Side-Chain Replacements in a Minibinder for Elongation Factor Ts

The starting design was a three-helix minibinder of 63 residues with no well-defined position on its target, elongation factor Ts from Heliobacterium modesticaldum. All structures and changes in binding described here came from computation, not measurement.

Target sequence: MVTAAMVKELRERTGAGMMECKKALAHTDGDMEKAVAYLRERGLAAAAKKASRVAAEGLVEAYIHGGGRIGVLVEVNCETDFVAKTDDYKALCKDIAMQIAAAKPEYVRREEVPAEQIEKEKEILRNQALNEGKPEKIVDKMVEGRIEKYFKEICLLEQPFIKNPDVTVQQMITEAVAKIGENINVRRFVRFELGEGLAKRQDDFASEVMAEINK

Starting binder: MTREERVDELMLEQLAFGLARGMSDDDIDEMQYELRRAVGNASLEEEDRISDAQMEKWERRLQ

Predicted starting complex, target first:
């Protein structure tokens, strides 16, 4: 029979969420060592169960890097204000903000990328492959693979986590959901970098002139 | 004892309460969520009273 004392012990050893510890002990008939192993194997299932839960609390994390050269604001949601105030949650939000600063995602998730942007990138990738002399049949398959890499570069949740590149940012958040016991979502972010979008005025003018000439 | 540790101990008490009464995992999780939500808006001295009231509410539902 699983007791609260057993759950406390497993939670202290593993840092896993309280109900996940209870479930692990129930599944392993109270065997503490088997429950530890079970928890190592199960993080995705726990997070999936919580993924539809409303998460309207959370934190807006601000991160400034390089003496003001890079600035990030990111909204990360959880279910209760209590969790939002915990050190574990604040550390998670800081890691996400630092990821955005370092890896420069454009979107949180691939579903947010405009169709026009995807089609433009596919066209660029197709033209690159054709310029390499690849047959058109092989080109389509190459573009499918390269567009997947593109998503993994520009979508925050699909990027390799800078502190542990063996996992994605989504997997890192999934582990936090399992540990904290609340649904956690990255809602939105902005990233400013000093001078971003300010091309040399001379280069911009030359490009505009060439476009008019070549019409 | 930090507030986080205090609330964690209350959630362990609610787990013991739920186990003794055969509550489902989902119901125990919901009770603990209700505690976390309630204490985020309450003073520190009210936490025990909030937890006790929630356990009384769940006890009545189990009837």
């Amino acid at each position: 029979m699983v007791t609260a004392a057993m759950v406390k012990e497993l939670r202290e050893r593993t840092g896993a969420g309280m109900m996940e510890c209870k479930k692990a002990l129930a599944h392993t008939d109270g065997d503490m060592e088997k429950a530890v192993a079970y928890l190592r194997e199960r993080g995705l299932a726990a997070a999936a169960k919580k993924a539809s839960r409303v998460a309207a609390e959370g934190l807006v994390e601000a991160y400034i890097h390089g003496g003001g050269r890079i600035g990030v604001l990111v909204e990360v949601n959880c279910e209760t204000d209590f969790v939002a105030k915990t050190d574990d949650y604040k550390a998670l939000c800081k890691d996400i903000a630092m990821q955005i600063a370092a890896a420069k995602p454009e979107y949180v998730r691939r579903e947010e990328v405009p169709a026009e942007q995807i089609e433009k990138e596919k066209e660029i990738l197709r033209n690159q492959a054709l310029n390499e002399g690849k047959p058109e049949k092989i080109v389509d398959k190459m573009v499918e693979g390269r567009i997947e890499k593109y998503f993994k570069e520009i979508c925050l949740l699909e990027q390799p986590f800078i502190k542990n590149p063996d996992v994605t940012v989504q997997q890192m958040i999934t582990e936090a959901v399992a540990k904290i016991g609340e649904n956690i979502n990255v809602r939105r972010f902005v990233r400013f970098e000093l001078g971003e979008g300010l091309a040399k005025r001379q280069d911009d003018f030359a490009s505009e002139v060439m476009a008019e000439i070549n019409k | 004892m930090t507030r986080e540790e205090r609330v964690d101990e209350l959630m362990l008490e609610q787990l013991a309460f739920g186990l003794a009464r055969g509550m489902s995992d989902d119901d125990i999780d919901e009770m603990q969520y209700e505690l976390r939500r309630a204490v985020g808006n309450a003073s520190l001295e009210e936490e025990d009273r909030i937890s006790d009231a929630q356990m009384e509410k769940w006890e009545r539902r189990l009837q």

Each mutant was made from the best binder found up to that point, called the parent sequence.

1. For the L12Y mutant, the predicted strength of binding grew. The binder took up a defined position, with Tyr12 of helix 1 lying against target Lys8 and Met18 and hydrogen-bonding to target Arg11. Tyrosine offers a broad ring and a polar tip, which probably suited this mixture of nonpolar surface and charge. L12Y was carried forward.

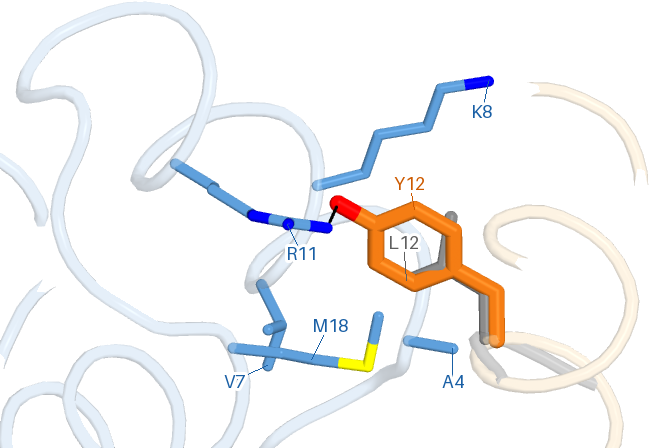
L12Y beside target Lys8, Arg11 and Met18, with the old side chain in gray, the new one in orange and target residues in blue. In every panel, a dashed line is a polar contact in that particular model; the description keeps to bonds found in a majority of the models.

2. Y12L/D25N/D29E/Q32L, when placed in the parent sequence, shifted predicted binding very unfavorably. The Tyr12 ring was removed along with the charge of Asp25, a helix 2 residue that had formed a salt bridge with target Lys22. Binder Asp29 had paired with target Arg53, while Gln32 had only grazed the surface. The mutant had no reliable placement, a loss that could not be assigned to one replacement, and was discarded.

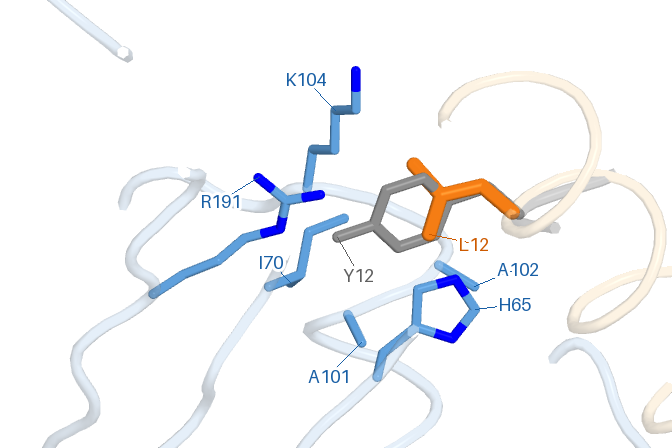
Y12L near target His65, Ile70 and Lys104, with the parent binder superimposed on the mutant.

3. The computed effect of M11R/Y12L/Q32N/E47F on binding was unfavorable. Binder Met11 and Tyr12 had both rested on target Met18, whereas Gln32 had made little contact and Glu47, in helix 3, none that lasted. Introducing a charge beside that methionine while removing the ring may explain why no clear binding mode remained. The parent sequence was kept.

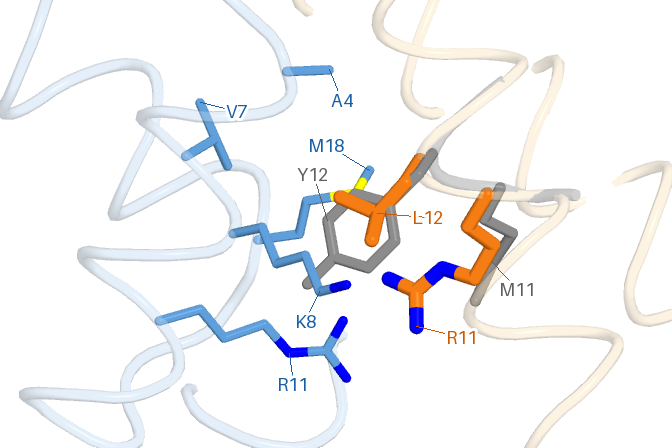
Y12L and M11R with target Lys8, Arg11 and Met18.

4. Mutant I28L/D29Q/Y33T/R37T, modelled against the target, showed a large loss in affinity. In helix 2, Ile28 had contacted target Met19, Asp29 had paired with target Arg53, and Tyr33 had leaned on target Thr80, which binder Arg37 only brushed. Losing a salt bridge and a ring together plausibly weakened this helix's hold. The mutant could not be placed with confidence and was dropped.

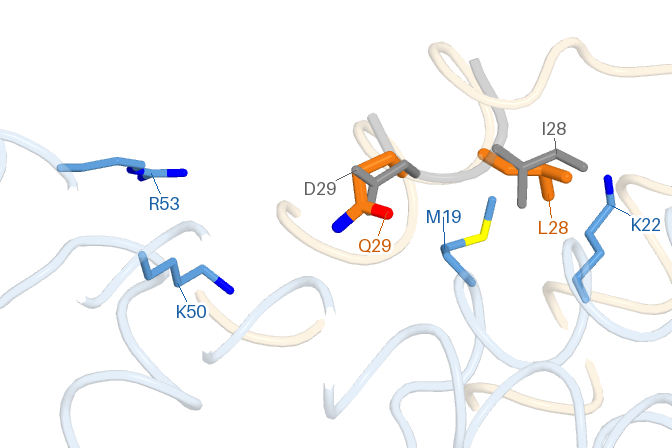
I28L and D29Q with target Met19, Lys22, Lys50 and Arg53.

5. D29E/Q32F/Y33F was predicted to render the binder more potent at binding the target. The longer Glu29 exchanged target Arg53 for salt bridges with Lys23 and Lys50 and touched Met19, although it approached the like charge of target Glu20. Phe32 covered target Met18 and Met19, which glutamine had scarcely reached, and Phe33 met target Glu79 as well as Thr80. Flexible methionines fit well against aromatic rings, but no replacement could be credited separately. This mutant became the parent sequence.

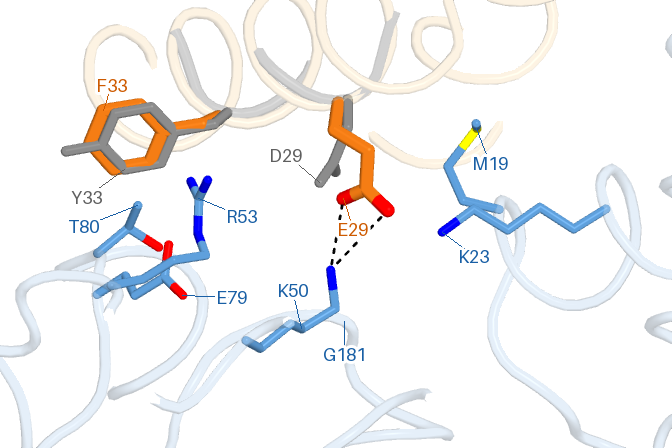
D29E and Y33F with target Met19, Lys23, Lys50, Arg53, Glu79 and Thr80.

6. R3V/E4T/Y12Q was likely a major setback. In helix 1, Arg3 had skimmed target Phe82, and Glu4 had lain against target Phe82 and Thr86. Glutamine at position 12 could still form hydrogen bonds but lacked the ring that had covered target Val7, Lys8 and Met18. Changes at either site may have cost the binder its defined position, and none was kept.

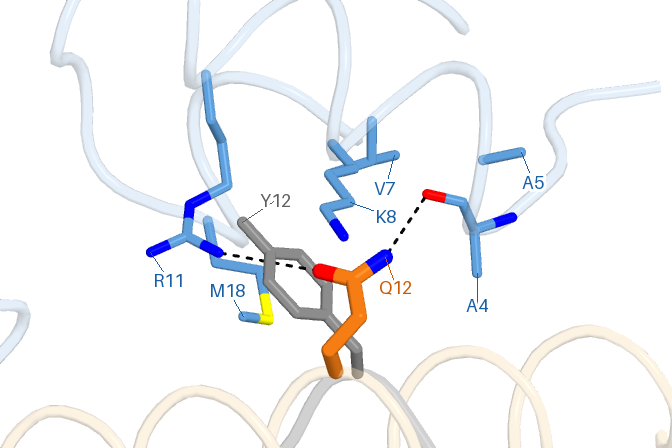
Y12Q with target Val7, Lys8, Arg11 and Met18.

7. For the Y12L mutant, the predicted strength of binding shrank sharply. This reversal alone left the binder without a settled orientation. In this parent sequence, which was retained, the improved helix 2 apparently could not make up for the packing of Tyr12 and its hydrogen bond to target Arg11.

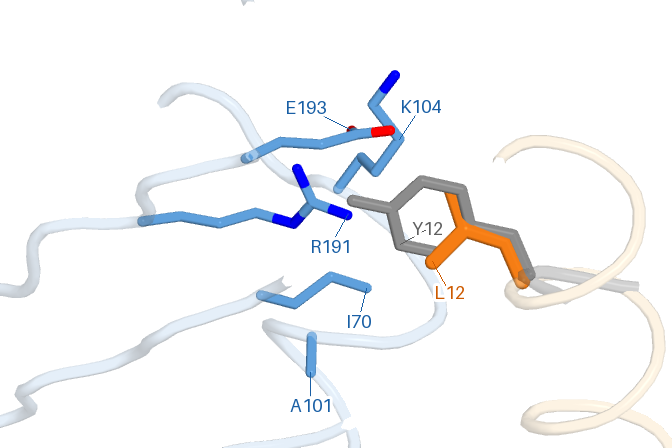
Y12L near target Ile70, Ala101 and Lys104, with the parent binder superimposed on the mutant.

8. E4D/Y12L/Q54T, when placed in the parent sequence, left predicted binding about where it was. Here Leu12 fitted against target Ala4, Lys8 and Met18. Asp4 left target Phe82 but hydrogen-bonded to the backbone of target Asp87 and Asp88, despite their like charges, and position 54 in helix 3 stayed clear of the interface. The new hydrogen bonds may have offset the missing tyrosine. The parent sequence was unchanged.

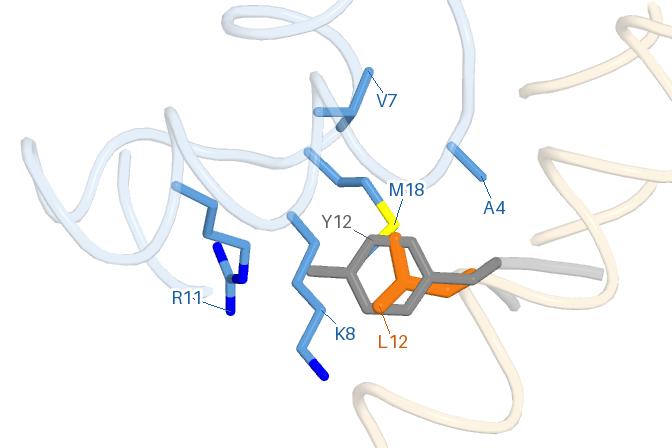
Y12L with target Ala4, Lys8, Arg11 and Met18.

9. The computed effect of R6Y/D8E/S43E/E47F on binding was favorable. Glu8 in helix 1 preserved the salt bridge that aspartate had made with target Arg11, while positions 6, 43 and 47 had no stable target contact before or after. Binder Asn41, in a loop, gained a hydrogen bond to target Lys85, and Tyr12 lost its own to target Arg11. These contacts did not clearly explain the gain. All four replacements were carried forward.

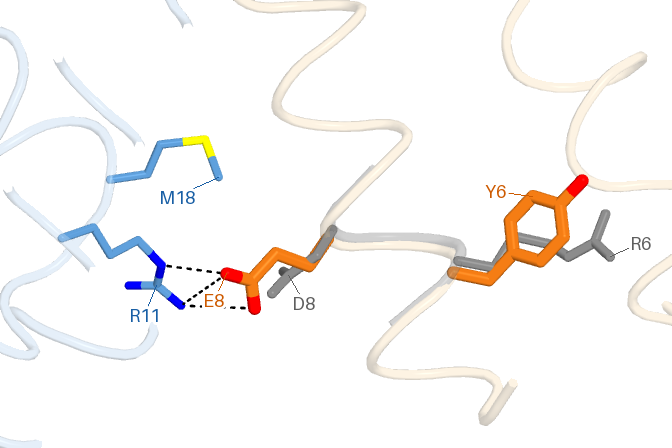
D8E and R6Y with target Arg11 and Met18.

10. Mutant G18A/G40A/E46Y, modelled against the target, showed a large loss in affinity. None of the original residues had steadily touched the target, so direct contacts did not explain why the binder's placement became uncertain. Glycine permits tight packing and unusual backbone angles, and alanine may have disturbed helix 1 at position 18 or the loop at position 40. The mutant was discarded.

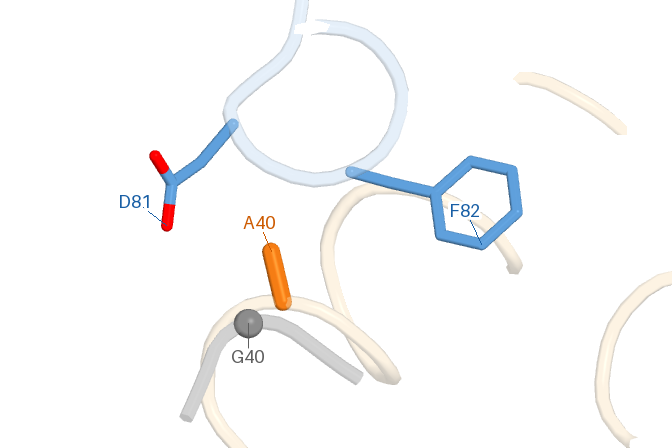
G40A with target Asp81 and Phe82.

11. E8D/Y12F/F32N/L44I was predicted to render the binder less potent. Asp8 still paired with target Arg11, Phe12 maintained the packing of tyrosine, and position 44 in helix 3 remained outside the interface. Asn32, however, hardly reached target Met18, where phenylalanine had covered both Met18 and Met19. Binder Met11, Leu19 and Asn41 also lost contacts. Poorer coverage of the methionines may have contributed, and the parent sequence was kept.

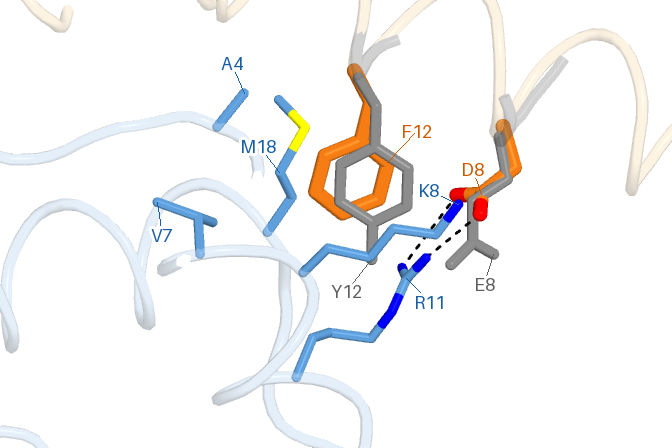
Y12F and E8D with target Val7, Lys8, Arg11 and Met18.

12. E8D/Y12L/F32Q/Q54Y was likely a wash. Asp8 held target Arg11, Leu12 lay against target Ala4, Lys8 and Met18, Gln32 only grazed the methionines, and Tyr54 made no lasting contact. Binder Glu29 switched from target Lys50 to Arg53, and the backbone of binder Gly40 hydrogen-bonded to target Lys85. These adjustments may have compensated for the rings lost at positions 12 and 32. The mutant was not adopted.

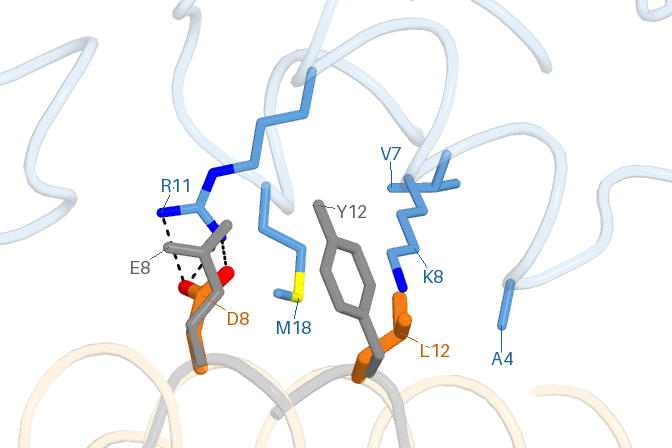
Y12L and E8D with target Ala4, Lys8, Arg11 and Met18.

13. For the E4D mutant, the predicted strength of binding shrank. The shorter acid still touched target Thr86, but the backbone hydrogen bonds of mutant 8 did not appear. Binder Phe33, Val39 and Asn41 lost their respective contacts with target Glu79, Phe82 and Lys85. Target Arg53 gained a salt bridge with binder Glu29 but also lay near the like charge of binder Arg36. Removing one methylene group seemed to have shifted the wider interface in this background, and Glu4 was retained.

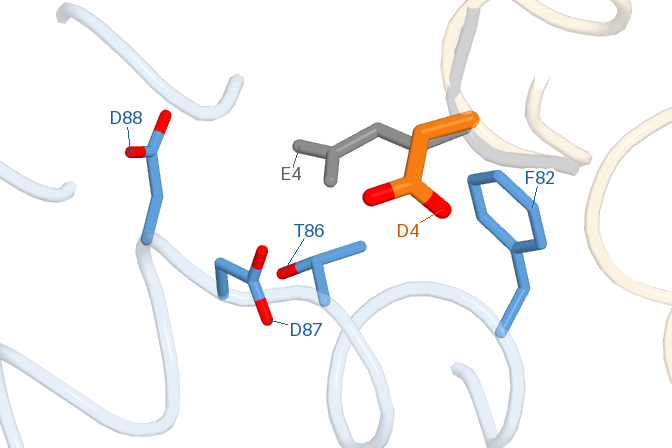
E4D with target Phe82, Thr86, Asp87 and Asp88.

14. E4Q/E29Y/F33K, when placed in the parent sequence, shifted predicted binding very unfavorably. Gln4 hydrogen-bonded to target Asp88, Tyr29 bonded to target Glu79 and the Gly181 backbone, and Lys33 formed a salt bridge with that same glutamate. Position 29, however, gave up target Met19 and Lys50, while binder Leu15 left target Met18. The new polar contacts, which carry a cost in displaced water, perhaps could not repay these losses. The mutant was dropped.

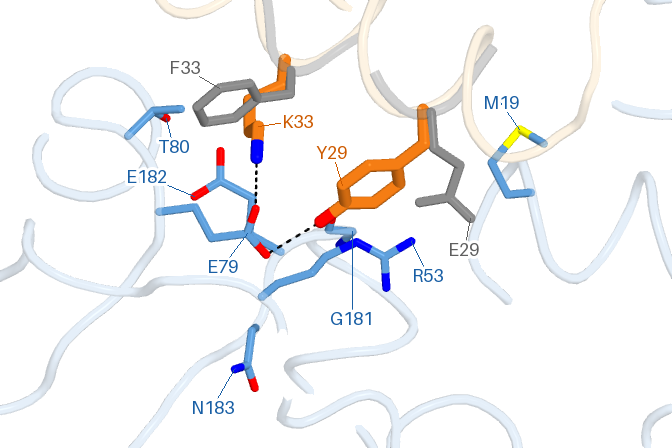
E29Y and F33K with target Met19, Arg53, Glu79, Thr80 and Gly181.

15. The computed effect of Y12Q/A16F/N41D on binding was strongly unfavorable. Besides removing the Tyr12 ring, the replacements put a bulky group where Ala16 had just reached target Ala4, and a charge where Asn41 had bonded to target Lys85. As in mutant 6, a binder carrying Gln12 had no dependable placement, although crowding at position 16 could also have contributed. The parent sequence stood.

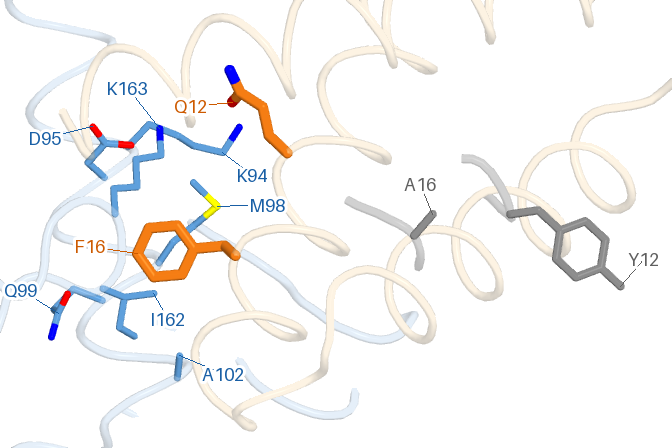
A16F and Y12Q near target Met98, Gln99 and Ile162, with the parent binder superimposed on the mutant.

16. Mutant E8D/E30R/F33R, modelled against the target, showed a loss in affinity. Asp8 kept its salt bridge, and position 30 in helix 2 lost only a marginal contact with target Arg53. Arg33 paired with target Glu79 but surrendered the ring's packing against Glu79 and Thr80 and approached the positive charge of Arg53. This was probably a poor exchange, and the replacements were not kept.

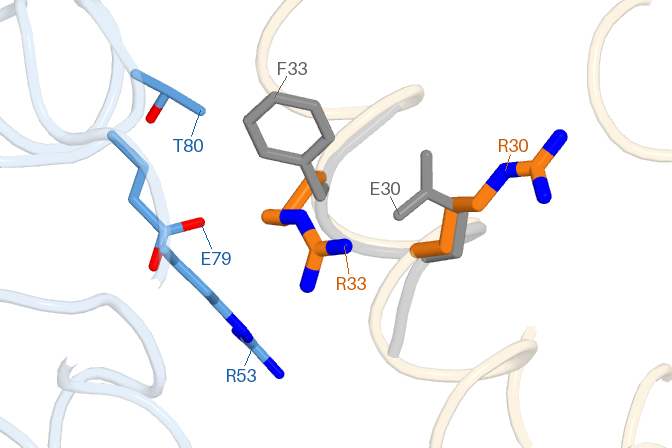
F33R and E30R with target Arg53, Glu79 and Thr80.

The best design was mutant 9, which differed from the start by R6Y/D8E/L12Y/D29E/Q32F/Y33F/S43E/E47F. It was predicted to bind far better than the starting design, and its interface was modelled with moderate confidence.

Final binder: MTREEYVEELMYEQLAFGLARGMSDDDIEEMFFELRRAVGNAELEEFDRISDAQMEKWERRLQ

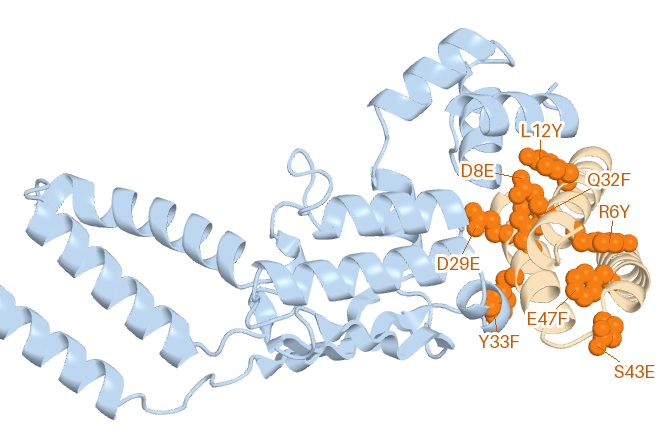
The final complex, with the target in pale blue, the binder in pale orange and side chains that differ from the start as orange spheres.

The predictions favored a binder that surrounded target Met18 and Met19 with nonpolar surface, supplied by Met11, Tyr12, Leu15, Ile28 and Phe32. Tyr12 had the clearest individual support, although leucine was tolerated in two combinations, one of which also lacked Phe32. A second patch, target Glu79, Thr80 and Phe82, was covered by binder Val7, Phe33, Arg36 and Val39. Around these patches, binder acids Glu8, Glu9, Asp25, Asp26 and Glu29 paired with target Arg11, Lys8, Lys22, Lys49 and Lys50, respectively, and binder Asn41 hydrogen-bonded to target Lys85.

In the final background, the predictions preferred glutamate to aspartate at binder position 4. Less certainly, because these replacements came only in groups, they argued against glutamine at 12, tyrosine or glutamine at 29, a positive charge at 33, and replacing the glycines at 18 and 40. Overall, they favored preserving the nonpolar packing and its acidic border over trading either for new polar contacts.